Side-chain replacements in a minibinder against an NlpC/P60 protein

The target is an NlpC/P60 domain-containing protein from Thermodesulfobacteriota, possibly just one domain of it.

Target sequence: MHYFDNEAAWEAFRAEAESWLGTPYRHLQRCRGRGADCTLFVGQALLDAGLLTRLEYDYYPRDWHEHTRDEYVLEASHRHMRDYLRPGLEMASLPVGTPLLRGDWLAFSTTERRVTNHCGLAWPCADGGFQMLHAINDRGVSFTPLGNWWLRRMTRHFRIVIAEAEVAAWA

Starting design, a helical minibinder of 67 residues: MSERIEEYFEENPEEREDFIEDYHEMRRSSGMSPEEARQYLKEILRMMFPDEGDEDIDEFLDYLIKF

Predicted complex (target, then binder):
């Protein structure tokens, strides 16, 4: 069950994440208003919203994706979702191309090396459809179009769901 | 203009149209000034072509954006 289908849950997360708008891009930072990178912005927003219980990323160089095919950032993100998402929640991994829902966490490769090196959140537009909330160089945390350029480069699609055991308890 | 950039968009013409649409959408929906929208596309092109210089990227953007 999609966690952000609940309006109160969505509004709480939306308000928390949008408080980051205008935060400058800074590698390895997660400080609202002062600096964040693409991964740590999302991680810290989830932590501040009470959806993640810990955020402990190891140091990674700015250009790690140019030197290896290993998915260091993606694997660290998976470990956090497995181990530190709030009890009762899971991060579902969906096939790339699955229709977007608000709050979906999207990962991308922006280069021909195809190693995941960027991420952002699917965010509803006023006119329907989706835009992306993400930290990107030269703009910081901002809304930008989630157009075909990004969709072609998506490497992962994640969604917060209520865990199956918790769903049974709520029924 | 860089042969690499030209060749890429000749092989992927739909991406050229996507860039044009994204530019106008950022102006209409996001309230970006022309300079802000252009700078965003420049950052995207820097990510796509990390070995290309800013001058070649700027030349492509000047060609791409109607003004």
């Amino acid at each position: 069950m999609h966690y952000f289908d609940n309006e109160a849950a969505w509004e709480a997360f939306r308000a928390e994440a949008e408080s980051w708008l205008g935060t400058p891009y800074r590698h390895l930072q997660r400080c609202r208003g002062r600096g964040a990178d693409c991964t740590l912005f999302v991680g810290q927003a989830l932590l501040d919203a009470g959806l993640l219980t810990r955020l402990e990323y190891d140091y990674y160089p700015r250009d790690w994706h140019e030197h290896t095919r290993d998915e260091y950032v993606l694997e660290a993100s998976h470990r956090h979702m497995r181990d530190y998402l709030r009890p009762g929640l899971e991060m579902a991994s969906l096939p790339v191309g699955t229709p977007l829902l608000r709050g979906d966490w999207l990962a991308f490769s922006t280069t021909e090396r195809r190693v995941t090196n960027h991420c952002g959140l699917a965010w509803p537009c006023a006119d329907g459809g989706f835009q992306m909330l993400h930290a990107i160089n030269d703009r910081g945390v901002s809304f930008t179009p989630l157009g075909n350029w990004w969709l072609r480069r998506m490497t992962r699609h994640f969604r917060i769901v209520i865990a199956e055991a918790e769903v049974a308890a709520w029924a | 203009m860089s042969e690499r950039i030209e060749e890429y968009f000749e092989e992927n013409p739909e991406e050229r149209e996507d860039f044009i649409e994204d530019y106008h959408e950022m102006r209409r929906s996001s309230g970006m000034s022309p300079e802000e929208a252009r700078q965003y596309l420049k950052e995207i092109l820097r990510m796509m072509f990390p070995d290309e210089g800013d001058e070649d990227i700027d030349e492509f953007l000047d060609y791409l954006i109607k003004f």

All structures here are models, and the effect of each change on binding is calculated rather than measured. Residues numbered above 100 belong to the target, and all others named belong to the binder.

The starting design meets the target mainly with its second and third helices. Phe19, Ile44, Met47 and Met48 gather around target Trp149 and Trp150, while Met26 rests on Pro145 and Tyr40 on Arg139 and Thr144. Salt bridges join Arg4 to Glu112, Glu15 to Arg153, Asp18 to Arg152 and Arg46 to Asp138. Each new design is made from, and compared with, the best so far, called the working design.

1. The first design has histidine in place of Tyr40, a third-helix residue that lies against Arg139 and Thr144 and hydrogen-bonds to Thr144 and Trp150. It is predicted to bind far better and becomes the working design. His40 trades those contacts for Pro145, while binder Asp22 now reaches Gly147 and Asn148, hydrogen-bonding to the latter's backbone. The smaller ring may let the second helix settle closer.

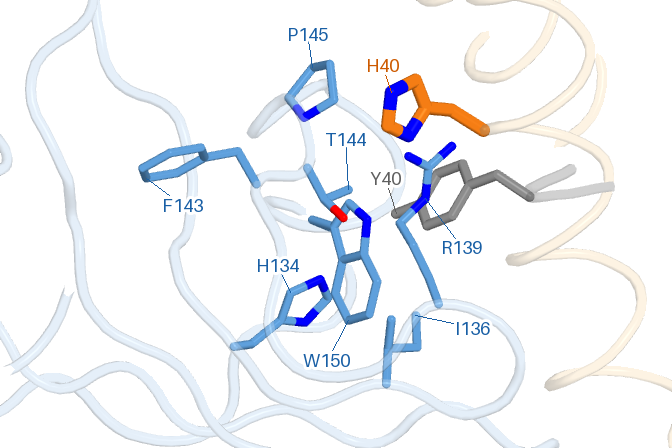
Histidine in place of Tyr40 near target Thr144, Pro145 and Trp150, with the old side chain gray, the new one orange and the target blue. In every panel, a dashed line is a polar contact in that particular model; the text goes by what most predictions agree on, which may be fewer bonds.

2. Glutamine goes in place of Met47, which nestles among Thr110, Ile136, Trp149 and Trp150. This design is expected to be a much weaker binder, so methionine stays. The model cannot place it reliably, but a polar amide is probably ill suited to such greasy surroundings.

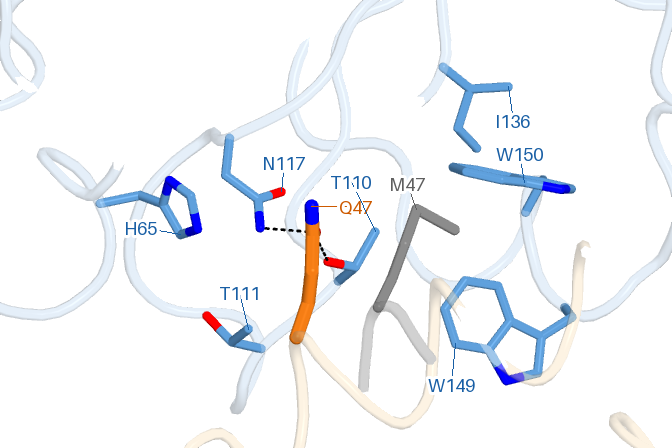
Glutamine in place of Met47, with target Thr110, Ile136, Trp149 and Trp150.

3. Leucine is tried in place of Asp22, which touches Gly147 and Asn148 and hydrogen-bonds to the backbone of Asn148 and Trp149. The replacement is predicted to be harmless but no gain, and is not kept. The binder shifts, Leu22 leans on both tryptophans, and His40 moves from Pro145 to Ile136. Nonpolar contact may make up for the lost hydrogen bonds.

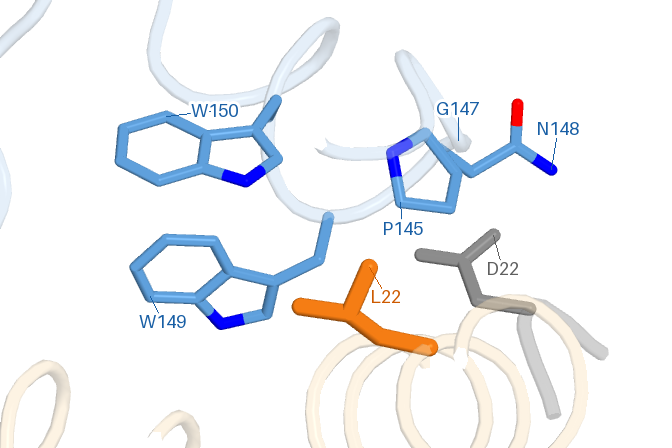
Leucine in place of Asp22, with target Gly147, Asn148, Trp149 and Trp150.

4. This design puts glutamine in place of Glu14, which touches Arg152; tyrosine in place of His40, which touches Pro145; and tyrosine in place of Phe60, which has no lasting target contact. It is predicted to bind worse and is dropped. Gln14 still meets Arg152, Tyr60 remains uninvolved, and Tyr40 resumes its original contacts. The first design makes Tyr40 the likely culprit, though the others may contribute.

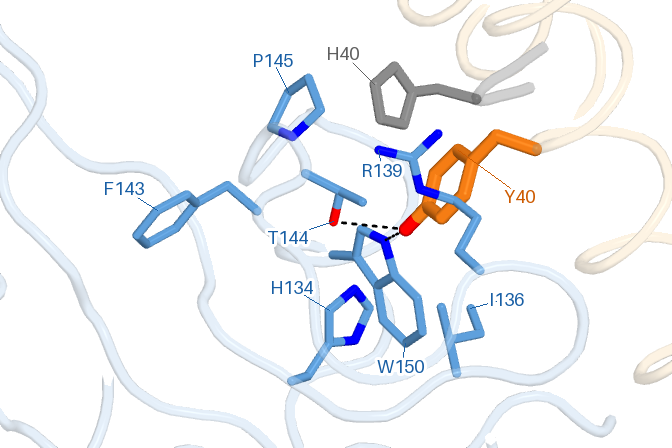
Tyrosine in place of His40, with target Arg139, Thr144, Pro145 and Trp150.

5. Next comes tyrosine in place of Phe19, whose ring lies against Trp149 from the second helix. The replacement is expected to hurt badly and is discarded. Tyr19 has no stable hold on the target, and Glu14 leaves Arg152. There may be little room here for even an added hydroxyl.

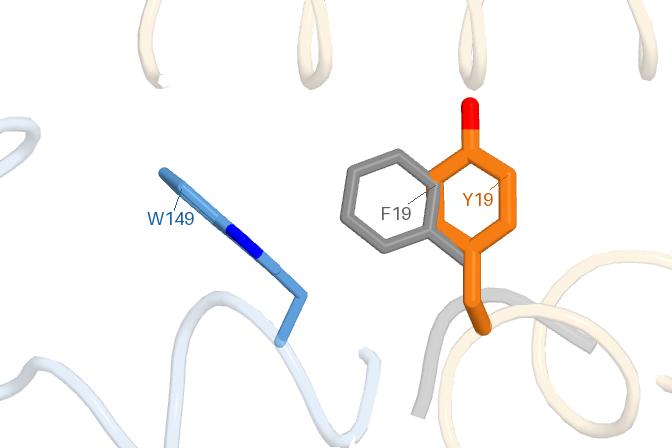
Tyrosine in place of Phe19, beside target Trp149.

6. Glutamate stands in place of Asp22, the partner of the Asn148 and Trp149 backbone. Binding is predicted to be far worse, and aspartate remains. The binder shifts, Glu22 hydrogen-bonds to Trp150 instead, and His40 leaves Pro145. The extra methylene probably spoils the backbone bonds without supplying leucine's compensating nonpolar contact.

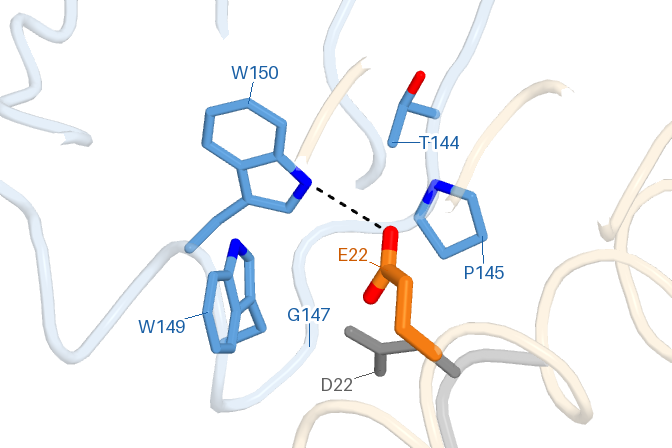
Glutamate in place of Asp22 near target Gly147, Trp149 and Trp150, with the old binder overlaid on the new pose.

7. Here aspartate goes in place of Tyr8, which hydrogen-bonds to Arg153; phenylalanine in place of Met26, which touches Pro145; and tyrosine in place of Glu43, which forms a salt bridge with Arg139. The combination is predicted to be harmful and is set aside. Phe26 adds Gly147, and Tyr43 meets Ile136, Arg139 and the Asn137 backbone, but Asp8 loses touch with the target. The losses may outweigh the gains, though no single replacement can be blamed.

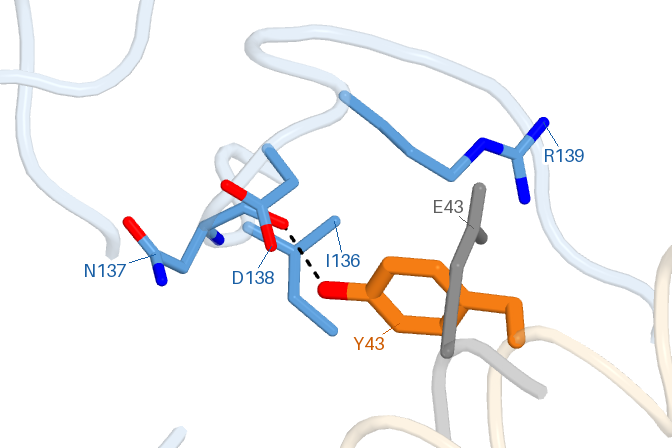
Tyrosine in place of Glu43, with target Ile136, Asn137 and Arg139.

8. Aspartate is put in place of Glu15, the second-helix residue that pairs with Arg153. This is expected to help, and Asp15 joins the working design. It preserves the salt bridge and also touches Trp149. A shorter side chain may hold the same charge more snugly against the target helix.

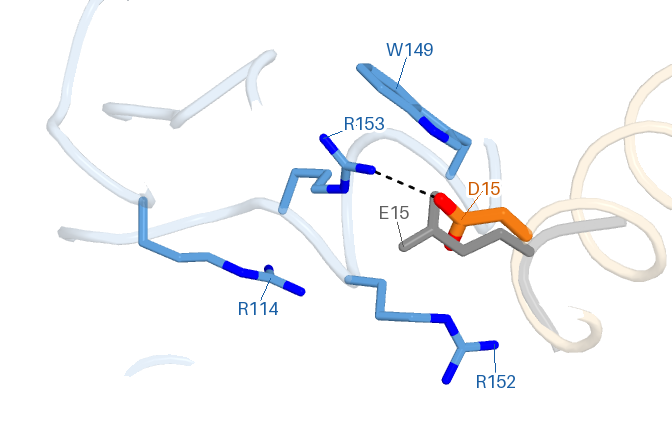
Aspartate in place of Glu15, with target Trp149, Arg152 and Arg153.

9. Lysine goes in place of Glu43, which touches both Asp138 and Arg139, close to the like charge of the first and salt-bridged to the second. The design is predicted to bind much worse and is not retained. Its position on the target is uncertain. Repulsion from Arg139 may outweigh any attraction to Asp138.

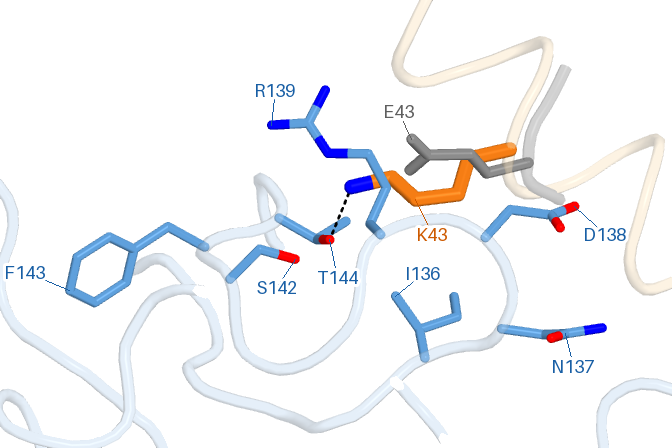
Lysine in place of Glu43, with target Asp138 and Arg139.

10. This design has lysine in place of Ser30 and alanine in place of Glu35, neither of which holds a target contact, plus leucine in place of Met48, which touches Trp149. It is expected to be a stronger binder, and all three are carried forward. Lys30 forms a salt bridge with Asp127, Leu48 touches Thr111 as well as Trp149, and Ala35 stays clear. Asp15 also gains a hydrogen bond to Trp149. The new charge pair and broader packing could both help, but their shares cannot be separated.

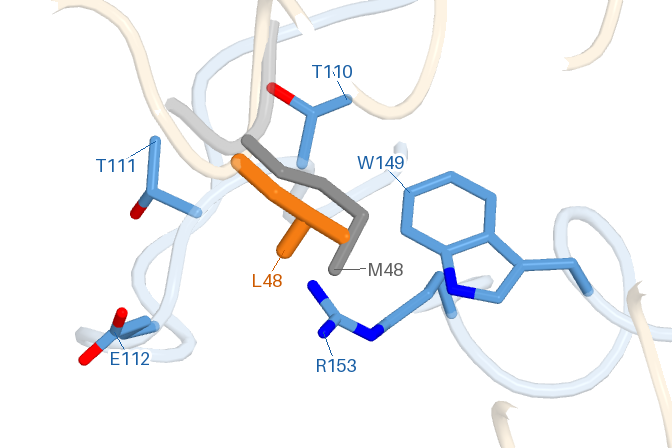
Leucine in place of Met48, with target Thr110, Thr111 and Trp149.

11. Aspartate is tested in place of Glu21, which hydrogen-bonds to Asn148. Predicted binding is essentially unchanged, and the working design keeps glutamate. The shorter Asp21 only grazes Asn148, suggesting that this bond is worth little.

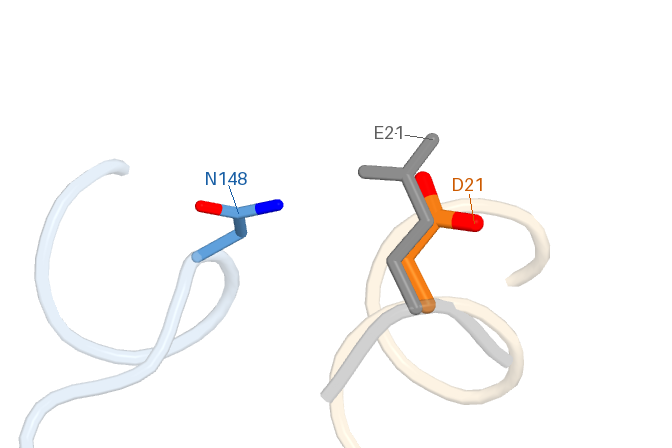
Aspartate in place of Glu21, beside target Asn148.

12. Isoleucine goes in place of Glu43, the neighbor of Asp138 and Arg139. The design is expected to bind about as well and is not adopted. Ile43 touches both residues and adds Ile136, while His40 gains Arg139 and Thr144. Extra packing and relief from Asp138's charge may offset the lost salt bridge.

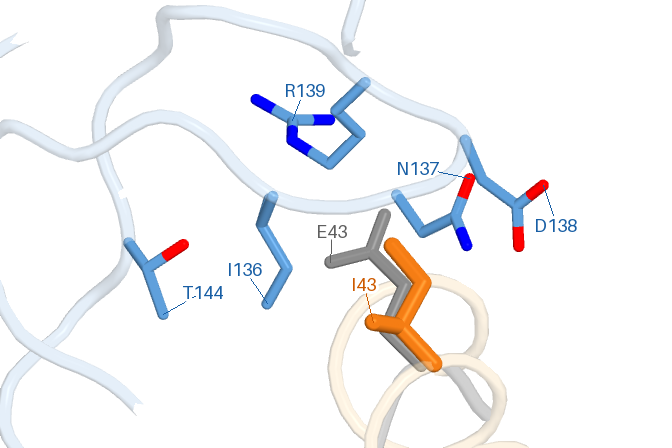
Isoleucine in place of Glu43, with target Ile136, Asp138 and Arg139.

13. Histidine goes in place of Tyr8, which contacts Glu112 and Arg153; tryptophan in place of Ile44, which touches both target tryptophans; and tyrosine in place of Met47, which touches Thr110, Ile136 and Trp150. Together they are predicted to be very harmful, and none is kept. Trp44 adds a hydrogen bond to Thr144 and Tyr47 reaches His118, but His8 merely brushes Glu112, and Asp15 loses Trp149. The larger rings may crowd the interface, although the loss at position 8 could also matter.

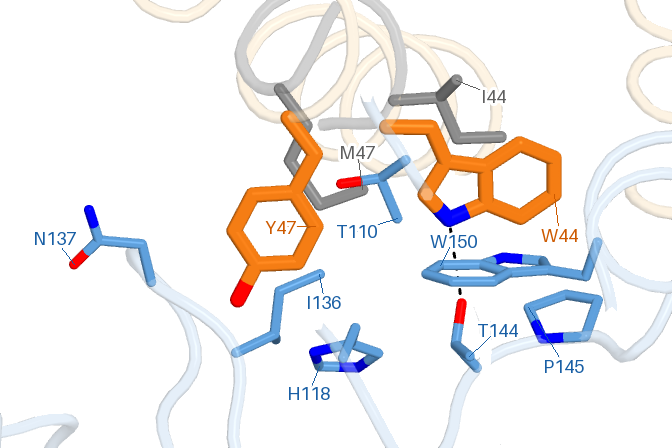
Tyrosine in place of Met47 and tryptophan in place of Ile44, with target His118, Ile136, Thr144 and Trp150.

14. This design carries glutamine in place of Glu21, which hydrogen-bonds to Asn148; methionine in place of Asp22, which bonds to the adjacent target backbone; and phenylalanine in place of Ile44, which meets both tryptophans. It is expected to be a far weaker binder and is abandoned. No dependable binding arrangement emerges, so the cause is unclear. Since leucine is tolerated at position 22, losing aspartate need not be the explanation.

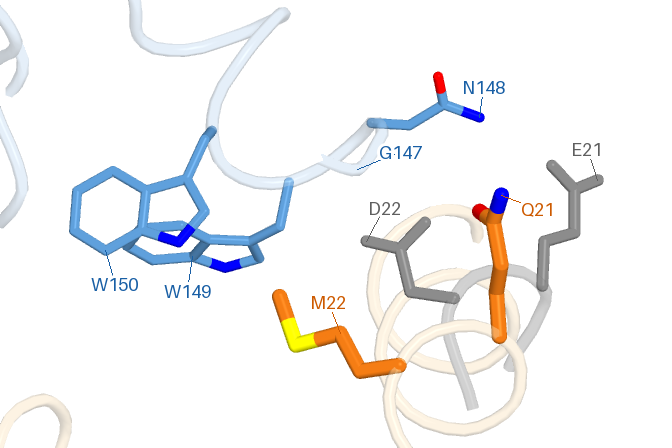
Methionine in place of Asp22 and glutamine in place of Glu21, with target Gly147, Asn148 and Trp149.

15. Glutamine is put in place of Leu48, which sits against Thr111 and Trp149. The prediction is for much worse binding, so leucine stays. Gln48 touches and hydrogen-bonds to Trp149 but loses Thr111, while Asp15 parts from Trp149 and Glu14 from Arg152. A polar group here seems to unsettle the contacts around the tryptophan.

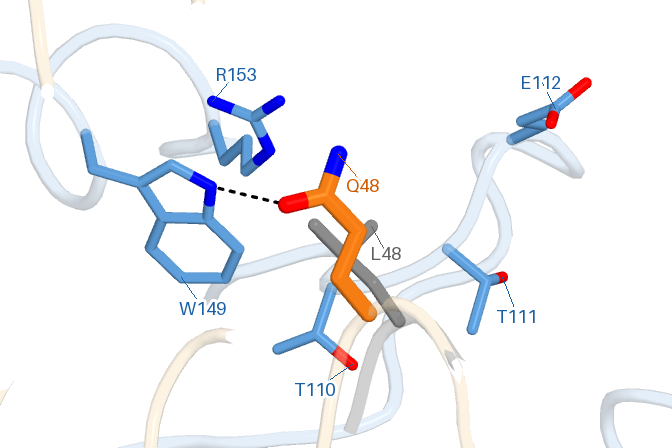
Glutamine in place of Leu48, with target Thr111 and Trp149.

16. Tyrosine goes in place of Phe49, a loop residue that only skims Glu112. This is expected to hurt, and phenylalanine remains. Tyr49 makes no lasting target contact. Tyr8 leaves Glu112 and hydrogen-bonds to Trp149, Asp15 loses its own bond to that residue, and Ile44 loses Trp150. The effect is probably indirect, through the binder's internal packing.

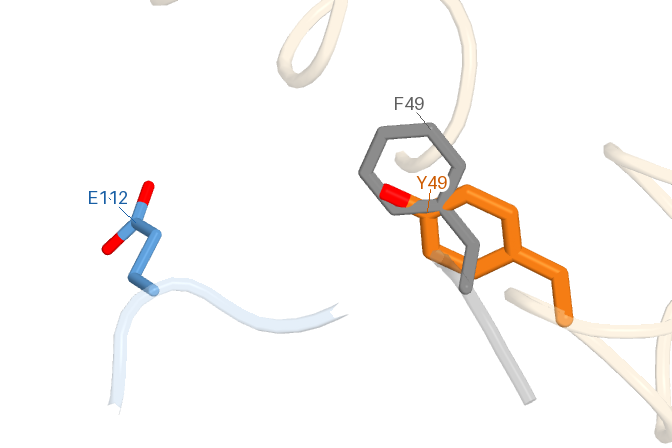
Tyrosine in place of Phe49, near target Glu112.

17. Tryptophan is tried in place of Phe19, the ring against Trp149. The design is predicted to bind far worse and is passed over. Trp19 still touches Trp149, and Met47 and Leu48 gain contacts, but Tyr8 loses Glu112 and Met32 loses Pro145. The contacts alone do not explain so large a drop, though together with the tyrosine result it suggests a space sized for phenylalanine.

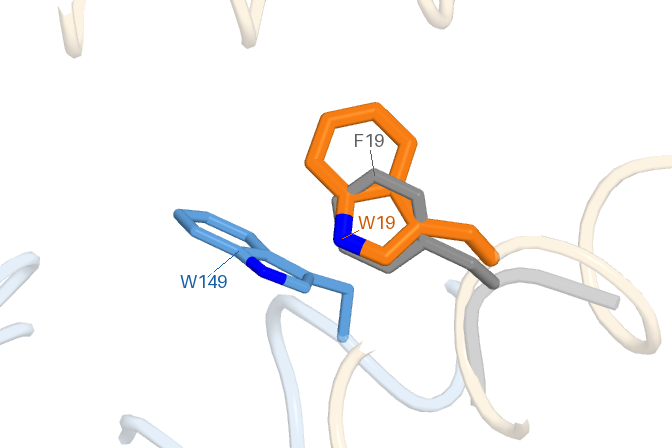
Tryptophan in place of Phe19, beside target Trp149.

18. Histidine goes in place of Glu43, which lies against Asp138 and pairs with Arg139. The replacement is predicted to be very harmful, and glutamate stays. His43 touches only Arg139, and Tyr8 loses Glu112. Histidine apparently offers neither glutamate's salt bridge nor isoleucine's wider packing.

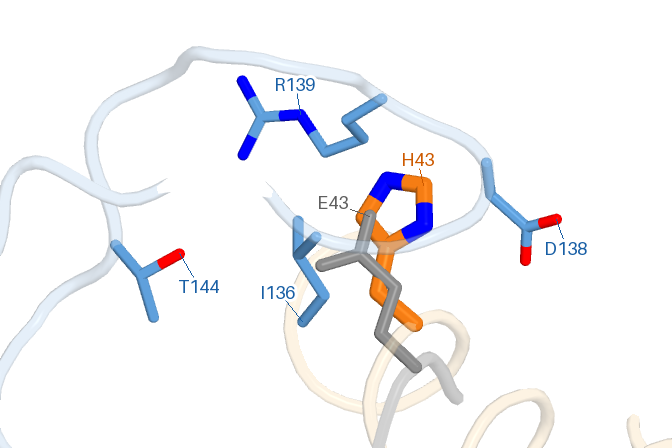
Histidine in place of Glu43, with target Ile136, Asp138 and Arg139.

The best design overall is the tenth, which differs from the start by Asp15, Lys30, Ala35, His40 and Leu48. It is predicted to bind far better than the starting design, and its interface is modelled with confidence.

Final sequence: MSERIEEYFEENPEDREDFIEDYHEMRRSKGMSPAEARQHLKEILRMLFPDEGDEDIDEFLDYLIKF

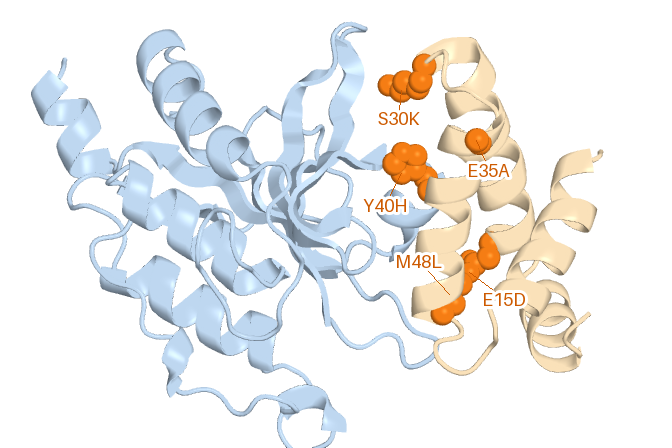
The whole final complex, with the target pale blue, the binder pale orange and the side chains that differ from the start as orange spheres.

For this target, the predictions favor a closely fitted nonpolar cluster around Trp149 and Trp150, formed by binder Phe19, Ile44, Met47 and Leu48. They argue against glutamine at 47 or 48, larger rings at 19 and tyrosine at nearby 49. Aromatics at 44 and 47 also fare poorly, though only tested alongside other replacements. At 40, histidine against Pro145 is strongly preferred to tyrosine.

Around that cluster, the predictions favor short acidic side chains: Asp15 for Arg153 and Trp149, and Asp22 for the backbone of Asn148 and Trp149. Leucine is tolerated at 22, but glutamate is best avoided. Position 43, facing Asp138 and Arg139, accepts glutamate or isoleucine and disfavors lysine and histidine. Salt bridges from binder Arg4, Asp18, Lys30 and Arg46 to target Glu112, Arg152, Asp127 and Asp138, respectively, complete the modelled interface, although none is tested on its own.